Q: A phenylalanine on a target loop nestles against several side chains of an 87-residue minibinder. The target is a polyhydroxyalkanoic acid system protein from Pedobacter, possibly one domain of it.

Target: MACKFTIDYTRSKTEMIRNLETAIANQHGLFQGDENNGEFSFSTMGFTFRGNYAIEGDLVAVEITNKPFLVSCAKIESEIKKYMESDQEQN

Starting binder: SYRRALRKIRRIVKKIAKEAPPALARKALETFERLERKMIREAEKGYEKEVEAVGRIILKLLRKWHAAGDFRKIRQLLNFIMEFYLQ

Computed backbone of the complex, before any changes:
Amino acid sequence: MACKFTIDYTRSKTEMIRNLETAIANQHGLFQGDENNGEFSFSTMGFTFRGNYAIEGDLVAVEITNKPFLVSCAKIESEIKKYMESDQEQN
Amino acid sequence: SYRRALRKIRRIVKKIAKEAPPALARKALETFERLERKMIREAEKGYEKEVEAVGRIILKLLRKWHAAGDFRKIRQLLNFIMEFYLQ
């Protein structure tokens, strides 16, 4: 078990998902999802992160199913919030 | 064991600190001192296998980048540890 948390997100879910997919792709990970739910995984520095999300209205429920042992759930939530709200477009 | 992994990490971090620029050497010594304490505390809670697994990955990366003389990658690893393991 790793983490479960909910993020309140009132802006465009389409842009949120695009930002998440871009962030996962930048880590050479796997992303599969839409405005209803999705799954993601990536590895960095030899450590694996894996999770899923489900969207209901303005609430995004996130479940992290795999993380490095020493990485806190609070840190993962903070990073996901950055990816959802951050302008990560690359030209 | 996790203790053996920690001893090996300490040894290579000391080597890196002797060879690295002063700022990186300080960062490496401080970062791994803090990480070691956290890993020991988690192992004492009963997470010895999990701690050893993390330690083995860190040791492998340190050995790889030290052998390559790649201090930029070592700095990236330190930044990852500080941001994700020690926060």

What kind of evidence do we have?

A: All structures and binding effects here come from computation, and none is measured in a laboratory.

Q: Binder I57, in helix 3, touches target G46 and F47. Assume I57→K is introduced. Is binding predicted to drop?

A: No, it's predicted to stay level. Lysine still touches target F47, probably through its hydrocarbon stem. The swap isn't kept.

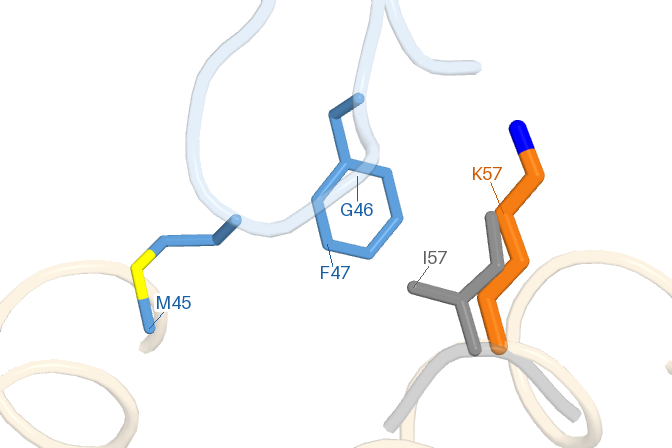
I57→K near target M45, G46 and F47, with the old side chain gray, the new one orange and target residues blue. Only one of the repeated predictions is pictured each time, with dashes for its possible hydrogen bonds; only those that persist from model to model count as bonds in the text.

Q: Binder E83, in helix 4, forms a salt bridge with target K75 but sits near the like-charged E79. Does E83→Y hold on as well?

A: Just as well, by prediction. Tyrosine hydrogen-bonds to target E79 and K82, perhaps offsetting the lost bridge. E83 stays.

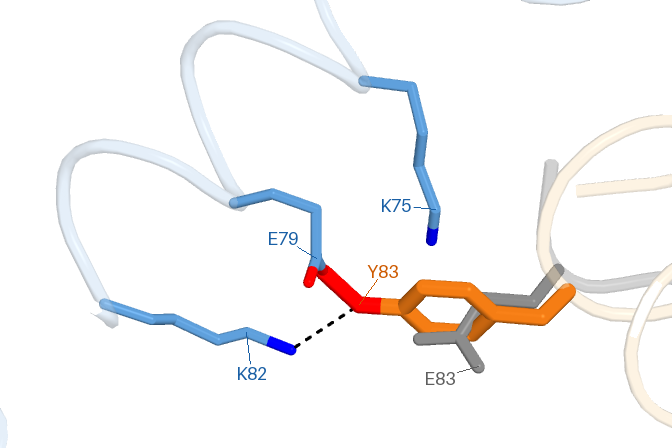
E83→Y near target K75, E79 and K82.

Q: Binder Y85, in helix 4, meets target F47, P68, L70 and V71. What would you anticipate from Y85→M?

A: A large predicted improvement, making this the best design so far. Methionine keeps those contacts except P68, and binder V54 gains target F69. A flexible chain may fit this greasy patch better than a rigid ring.

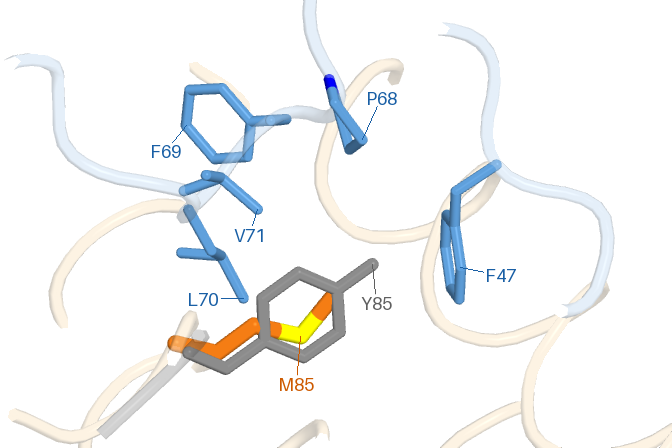
Y85→M near target F47, P68, L70 and V71.

Q: In that design, helix 4's F80 rests on target T44, M45 and F47. With F80→M, is binding predicted to drop?

A: Yes, it is. Methionine reaches only target F47, suggesting that the broad ring is needed to span this surface.

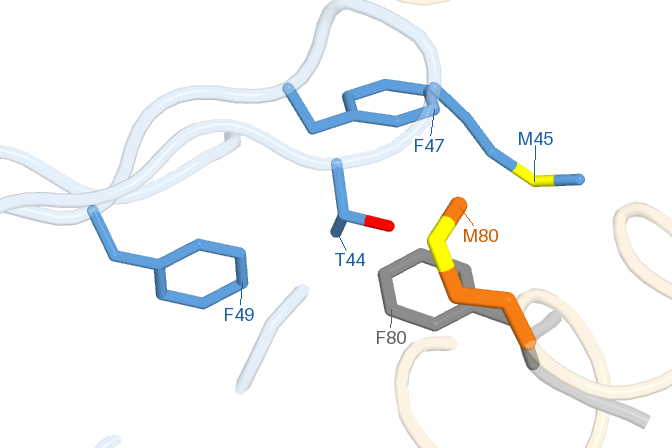
F80→M near target T44, M45, F47 and F49.

Q: Binder loop residue Y47 touches target F69, I57 touches target F47, and M85 sits in its greasy patch. Does a design with Y47→E, I57→K and M85→F hold on as well?

A: No, it's predicted to hold far less well. The binder can't be placed reliably, so contacts offer no explanation. I57→K was harmless earlier, which casts suspicion on the other swaps without separating them.

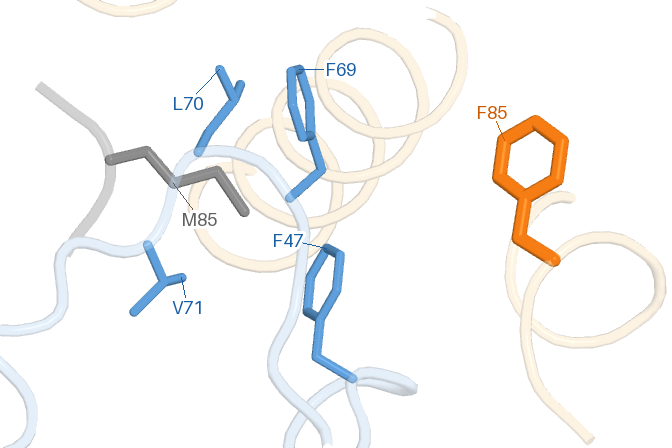
M85→F, laid onto the earlier design's pose, near target F47, L70 and V71.

Q: Helix 3's V54 touches target F69, helix 4's F84 meets target V71, K75 and E79, and the binder's terminal Q87 grazes target S72 and K75. What would V54→D, F84→I and Q87→N bring?

A: A predicted improvement, and all three carry forward. D54 hydrogen-bonds to the backbone of target F69 and L70, while I84 keeps only target V71 and N87 stays peripheral. Binder E83 loses its salt bridge. Satisfying the loop's polar backbone may help, but no single swap can take the credit.

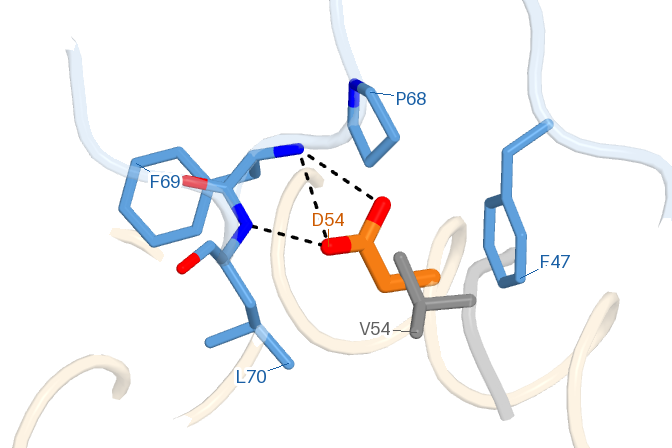
V54→D near target P68, F69 and L70.

Q: Binder M85 now touches target F47 and L70. Assume M85→Y is introduced. Is binding predicted to fall?

A: Yes, it's predicted to fall. Tyrosine adds target P68 and V71, so fit apparently matters more here than touching extra residues.

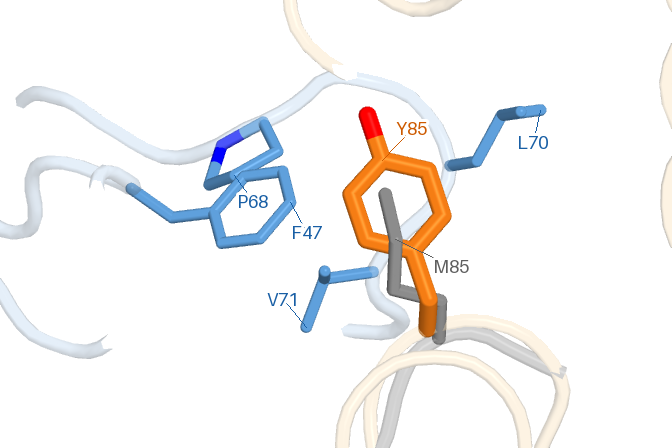
M85→Y near target F47, P68, L70 and V71.

Q: Binder D54 lies against target P68, F69 and L70, bonding to that loop's backbone. Does D54→T hold on as well?

A: Yes, just as well in the predictions, though D54 stays. Threonine touches only target L70 and lacks the backbone bonds, so they seem dispensable.

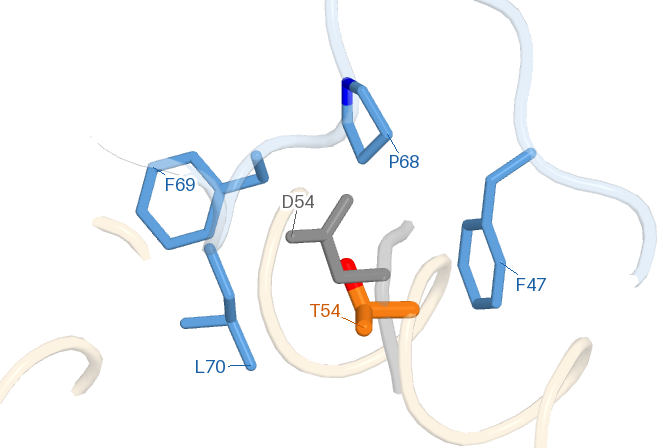
D54→T near target P68, F69 and L70.

Q: Helix 2's E42 touches target F69, while helix 4's L77 and I84 touch target M45 and V71 respectively. What would you expect from E42→I, L77→V and I84→H?

A: A predicted decline. I42 keeps target F69, but V77 hardly reaches target M45, and H84 trades target V71 for K75. Thinner hydrophobic cover is a plausible shared cause.

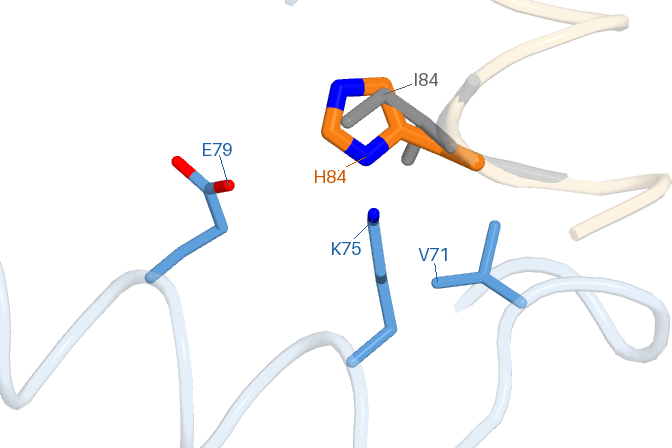
I84→H near target V71, K75 and E79.

Q: Suppose D54→Q replaces the aspartate bonded to the target loop. Is binding predicted to drop?

A: No, it's predicted to stay level. Glutamine bonds to the same backbone at target F69 and L70, suggesting that the charge is optional. D54 remains.

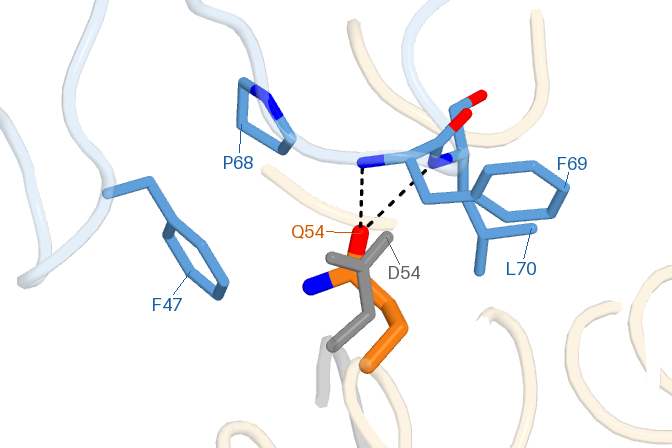
D54→Q near target P68, F69 and L70.

Q: Binder Y47 and D54 both touch target F69, and I84 touches target V71. With Y47→K, D54→E and I84→V, is the hold as good?

A: Yes, the predicted hold is similar. Each replacement keeps its predecessor's partners, including the backbone bonds for E54, which may explain the tie. None is kept.

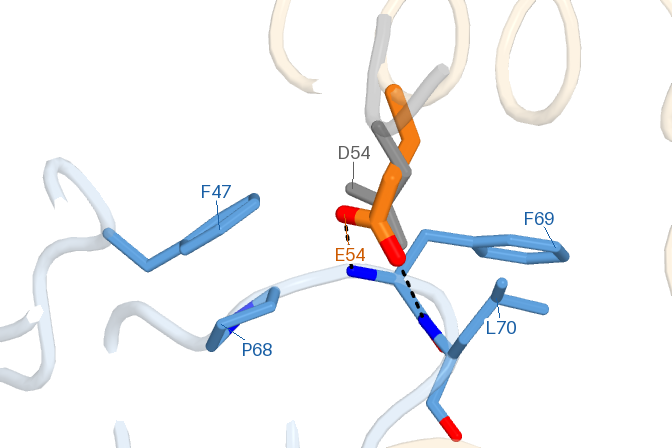
D54→E near target F47, P68, F69 and L70.

Q: Helix 2's M39 brushes target L70, while binder E42 and helix 3's E50 lean on target F69. What would M39→H, E42→D and E50→D do?

A: Weaken predicted binding. Their partners are unchanged, though binder D54 loses its packing against target L70. Shorter acids may cover the target's ring less well, but the contacts don't settle it.

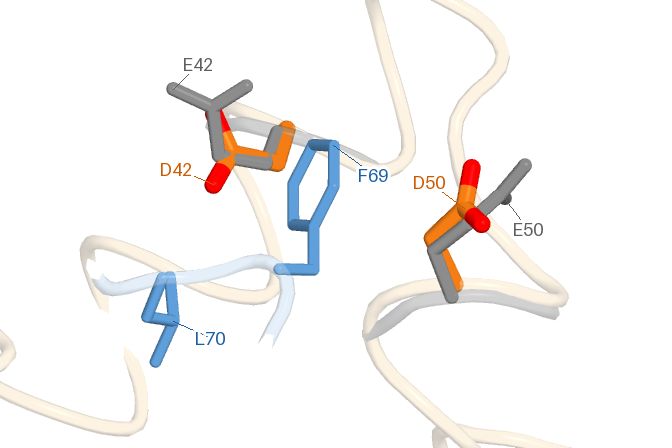
E42→D and E50→D near target F69 and L70.

Q: Assume D54→L is introduced where aspartate bonds to the target loop. Is binding predicted to drop?

A: Yes, a drop is predicted. Leucine touches target F47 and L70 without hydrogen bonds. Threonine lacks those bonds too, so the likelier problem is a larger, wholly nonpolar group beside polar backbone.

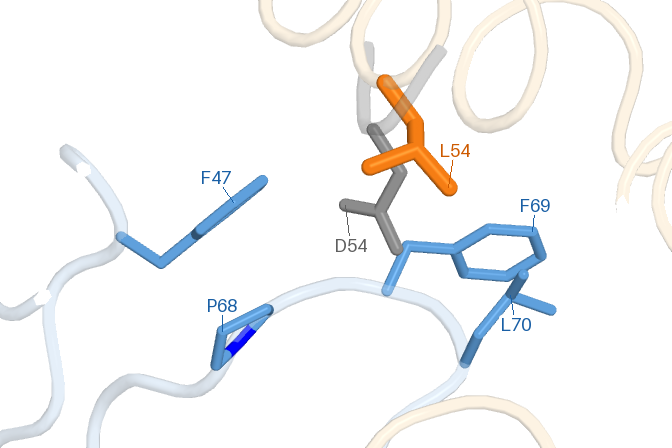
D54→L near target F47, F69 and L70.

Q: Binder L61, in helix 3, rests against target M45. Does L61→N hold on as well?

A: Yes, and even better by prediction, so this becomes the best design so far. Asparagine hydrogen-bonds to the backbone of target M45, while binder W65 now packs against that methionine. The amide probably adds a polar anchor while hydrophobic cover is preserved.

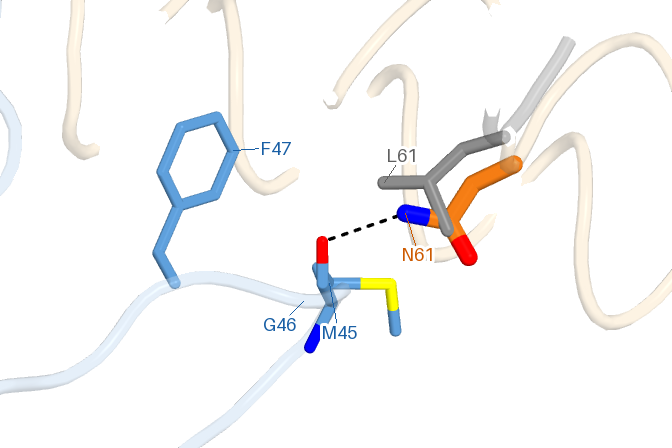
L61→N near target M45, G46 and F47.

Q: Binder D54 now touches target F47 as well as the loop. What would you anticipate from D54→T in this setting?

A: Essentially no predicted change, and D54 stays. Threonine touches target F47 and L70, again suggesting that a small polar residue can manage without the backbone bonds.

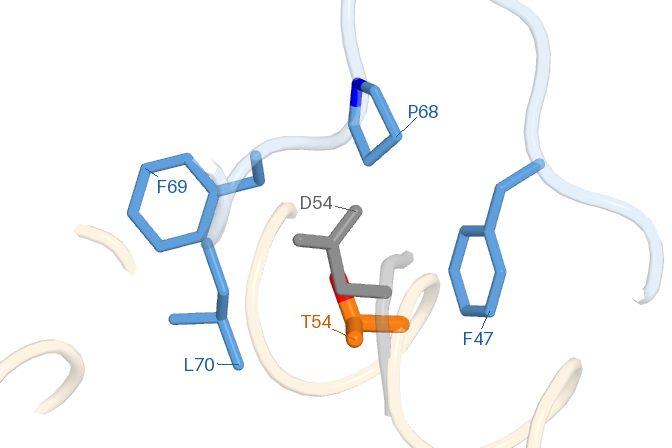
D54→T near target F47, P68, F69 and L70.

Q: Helix 4's Q76 and L77 touch target M45, and M85 meets target F47, L70 and V71. Given Q76→L, L77→W and M85→I, is binding predicted to drop?

A: Yes, it is. Those contacts persist, but binder N61 loses its backbone bond and F80 loses target T44. The bulky tryptophan might displace its neighbours, though no swap is isolated.

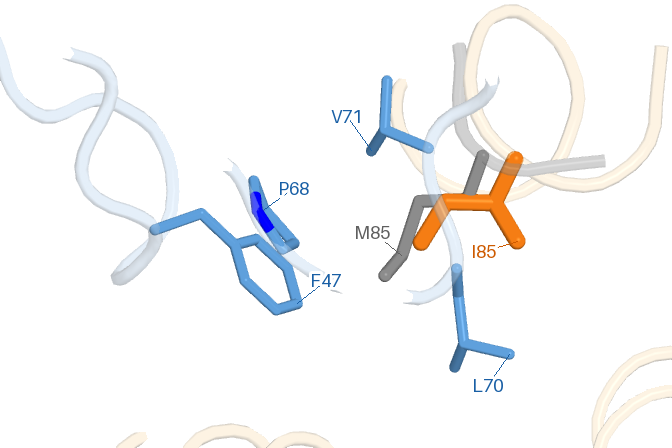
M85→I near target F47, L70 and V71.

Q: Binder I57 lies on target G46 and F47. Does I57→Q hold on as well?

A: Yes, equally well by prediction. Glutamine keeps both and bonds to the backbone of target M45, perhaps only repaying the cost of shedding water. I57 stays.

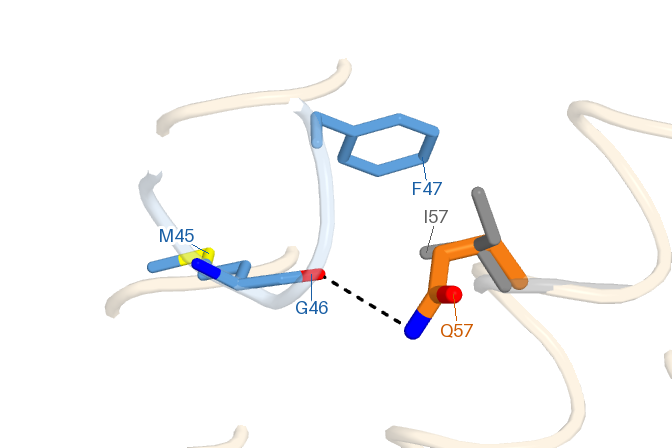
I57→Q near target M45, G46 and F47.

Q: Binder N87 skims target S72 and K75. What would you expect from N87→E?

A: Essentially no change in predicted binding, so N87 stays. Glutamate only grazes target S72, probably too peripheral to matter.

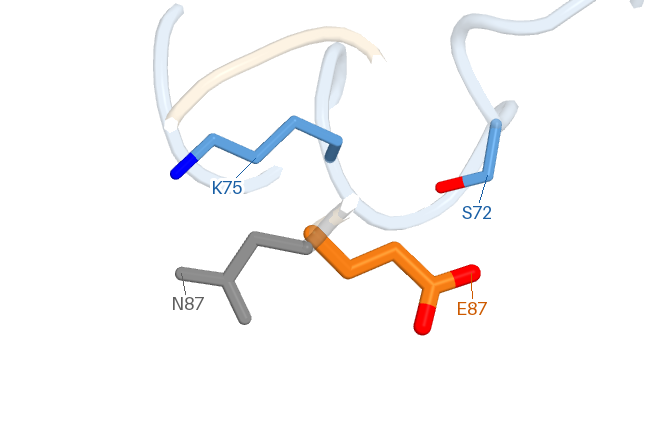
N87→E near target S72 and K75.

Q: Binder F80 spans target T44, M45, F47 and F49, E83 has a backbone hydrogen bond with target K75, and M85 fills its patch. Assume F80→Y, E83→V and M85→R are introduced. Is binding predicted to drop?

A: Yes, it's predicted to drop sharply. Y80 loses target T44 and M45, V83 rests against target K75, and R85 finds no stable partner. A charge at the greasy patch is a likely contributor, but the swaps act together.

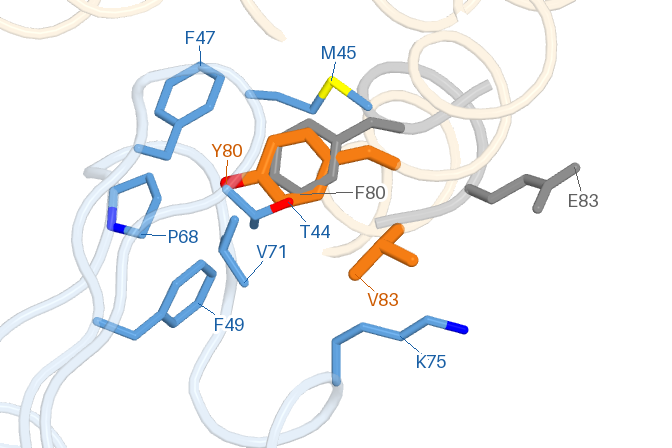
F80→Y and E83→V near target T44, M45, F47, F49 and K75.

Q: Which design comes out best overall?

A: The one carrying V54→D, L61→N, F84→I, Y85→M and Q87→N. It's predicted to bind far better than the start, with a confidently modelled interface.

Final binder: SYRRALRKIRRIVKKIAKEAPPALARKALETFERLERKMIREAEKGYEKEVEADGRIILKNLRKWHAAGDFRKIRQLLNFIMEIMLN

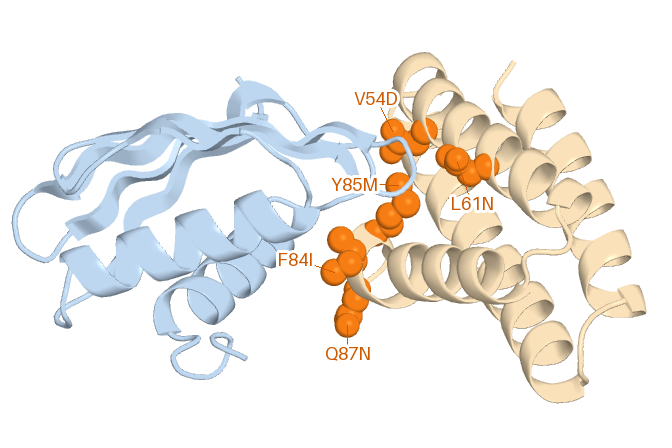
The final complex, with the target pale blue, the binder pale orange and side chains that differ from the start as orange spheres.

Q: What does this target want from a binder?

A: The predictions favor hydrophobic cover over target M45, F47, L70 and V71. That means flexible methionine rather than tyrosine at binder position 85, and broad phenylalanine rather than methionine at 80. Binder W65, L77 and I84 extend that cover, while E42, Y47, E50 and V51 surround target F69.

Beside the target's loop backbone, they favor polar side chains: asparagine at binder position 61, and aspartate, threonine or glutamine at 54. Leucine does less well at both. Binder positions 57, 83 and 87 tolerate the single swaps tried, and extra hydrogen bonds at 57 and 83 bring no predicted gain.

With less certainty, since these swaps come in groups, the predictions argue against arginine or phenylalanine at 85, resizing L77, and shortening the glutamates around target F69.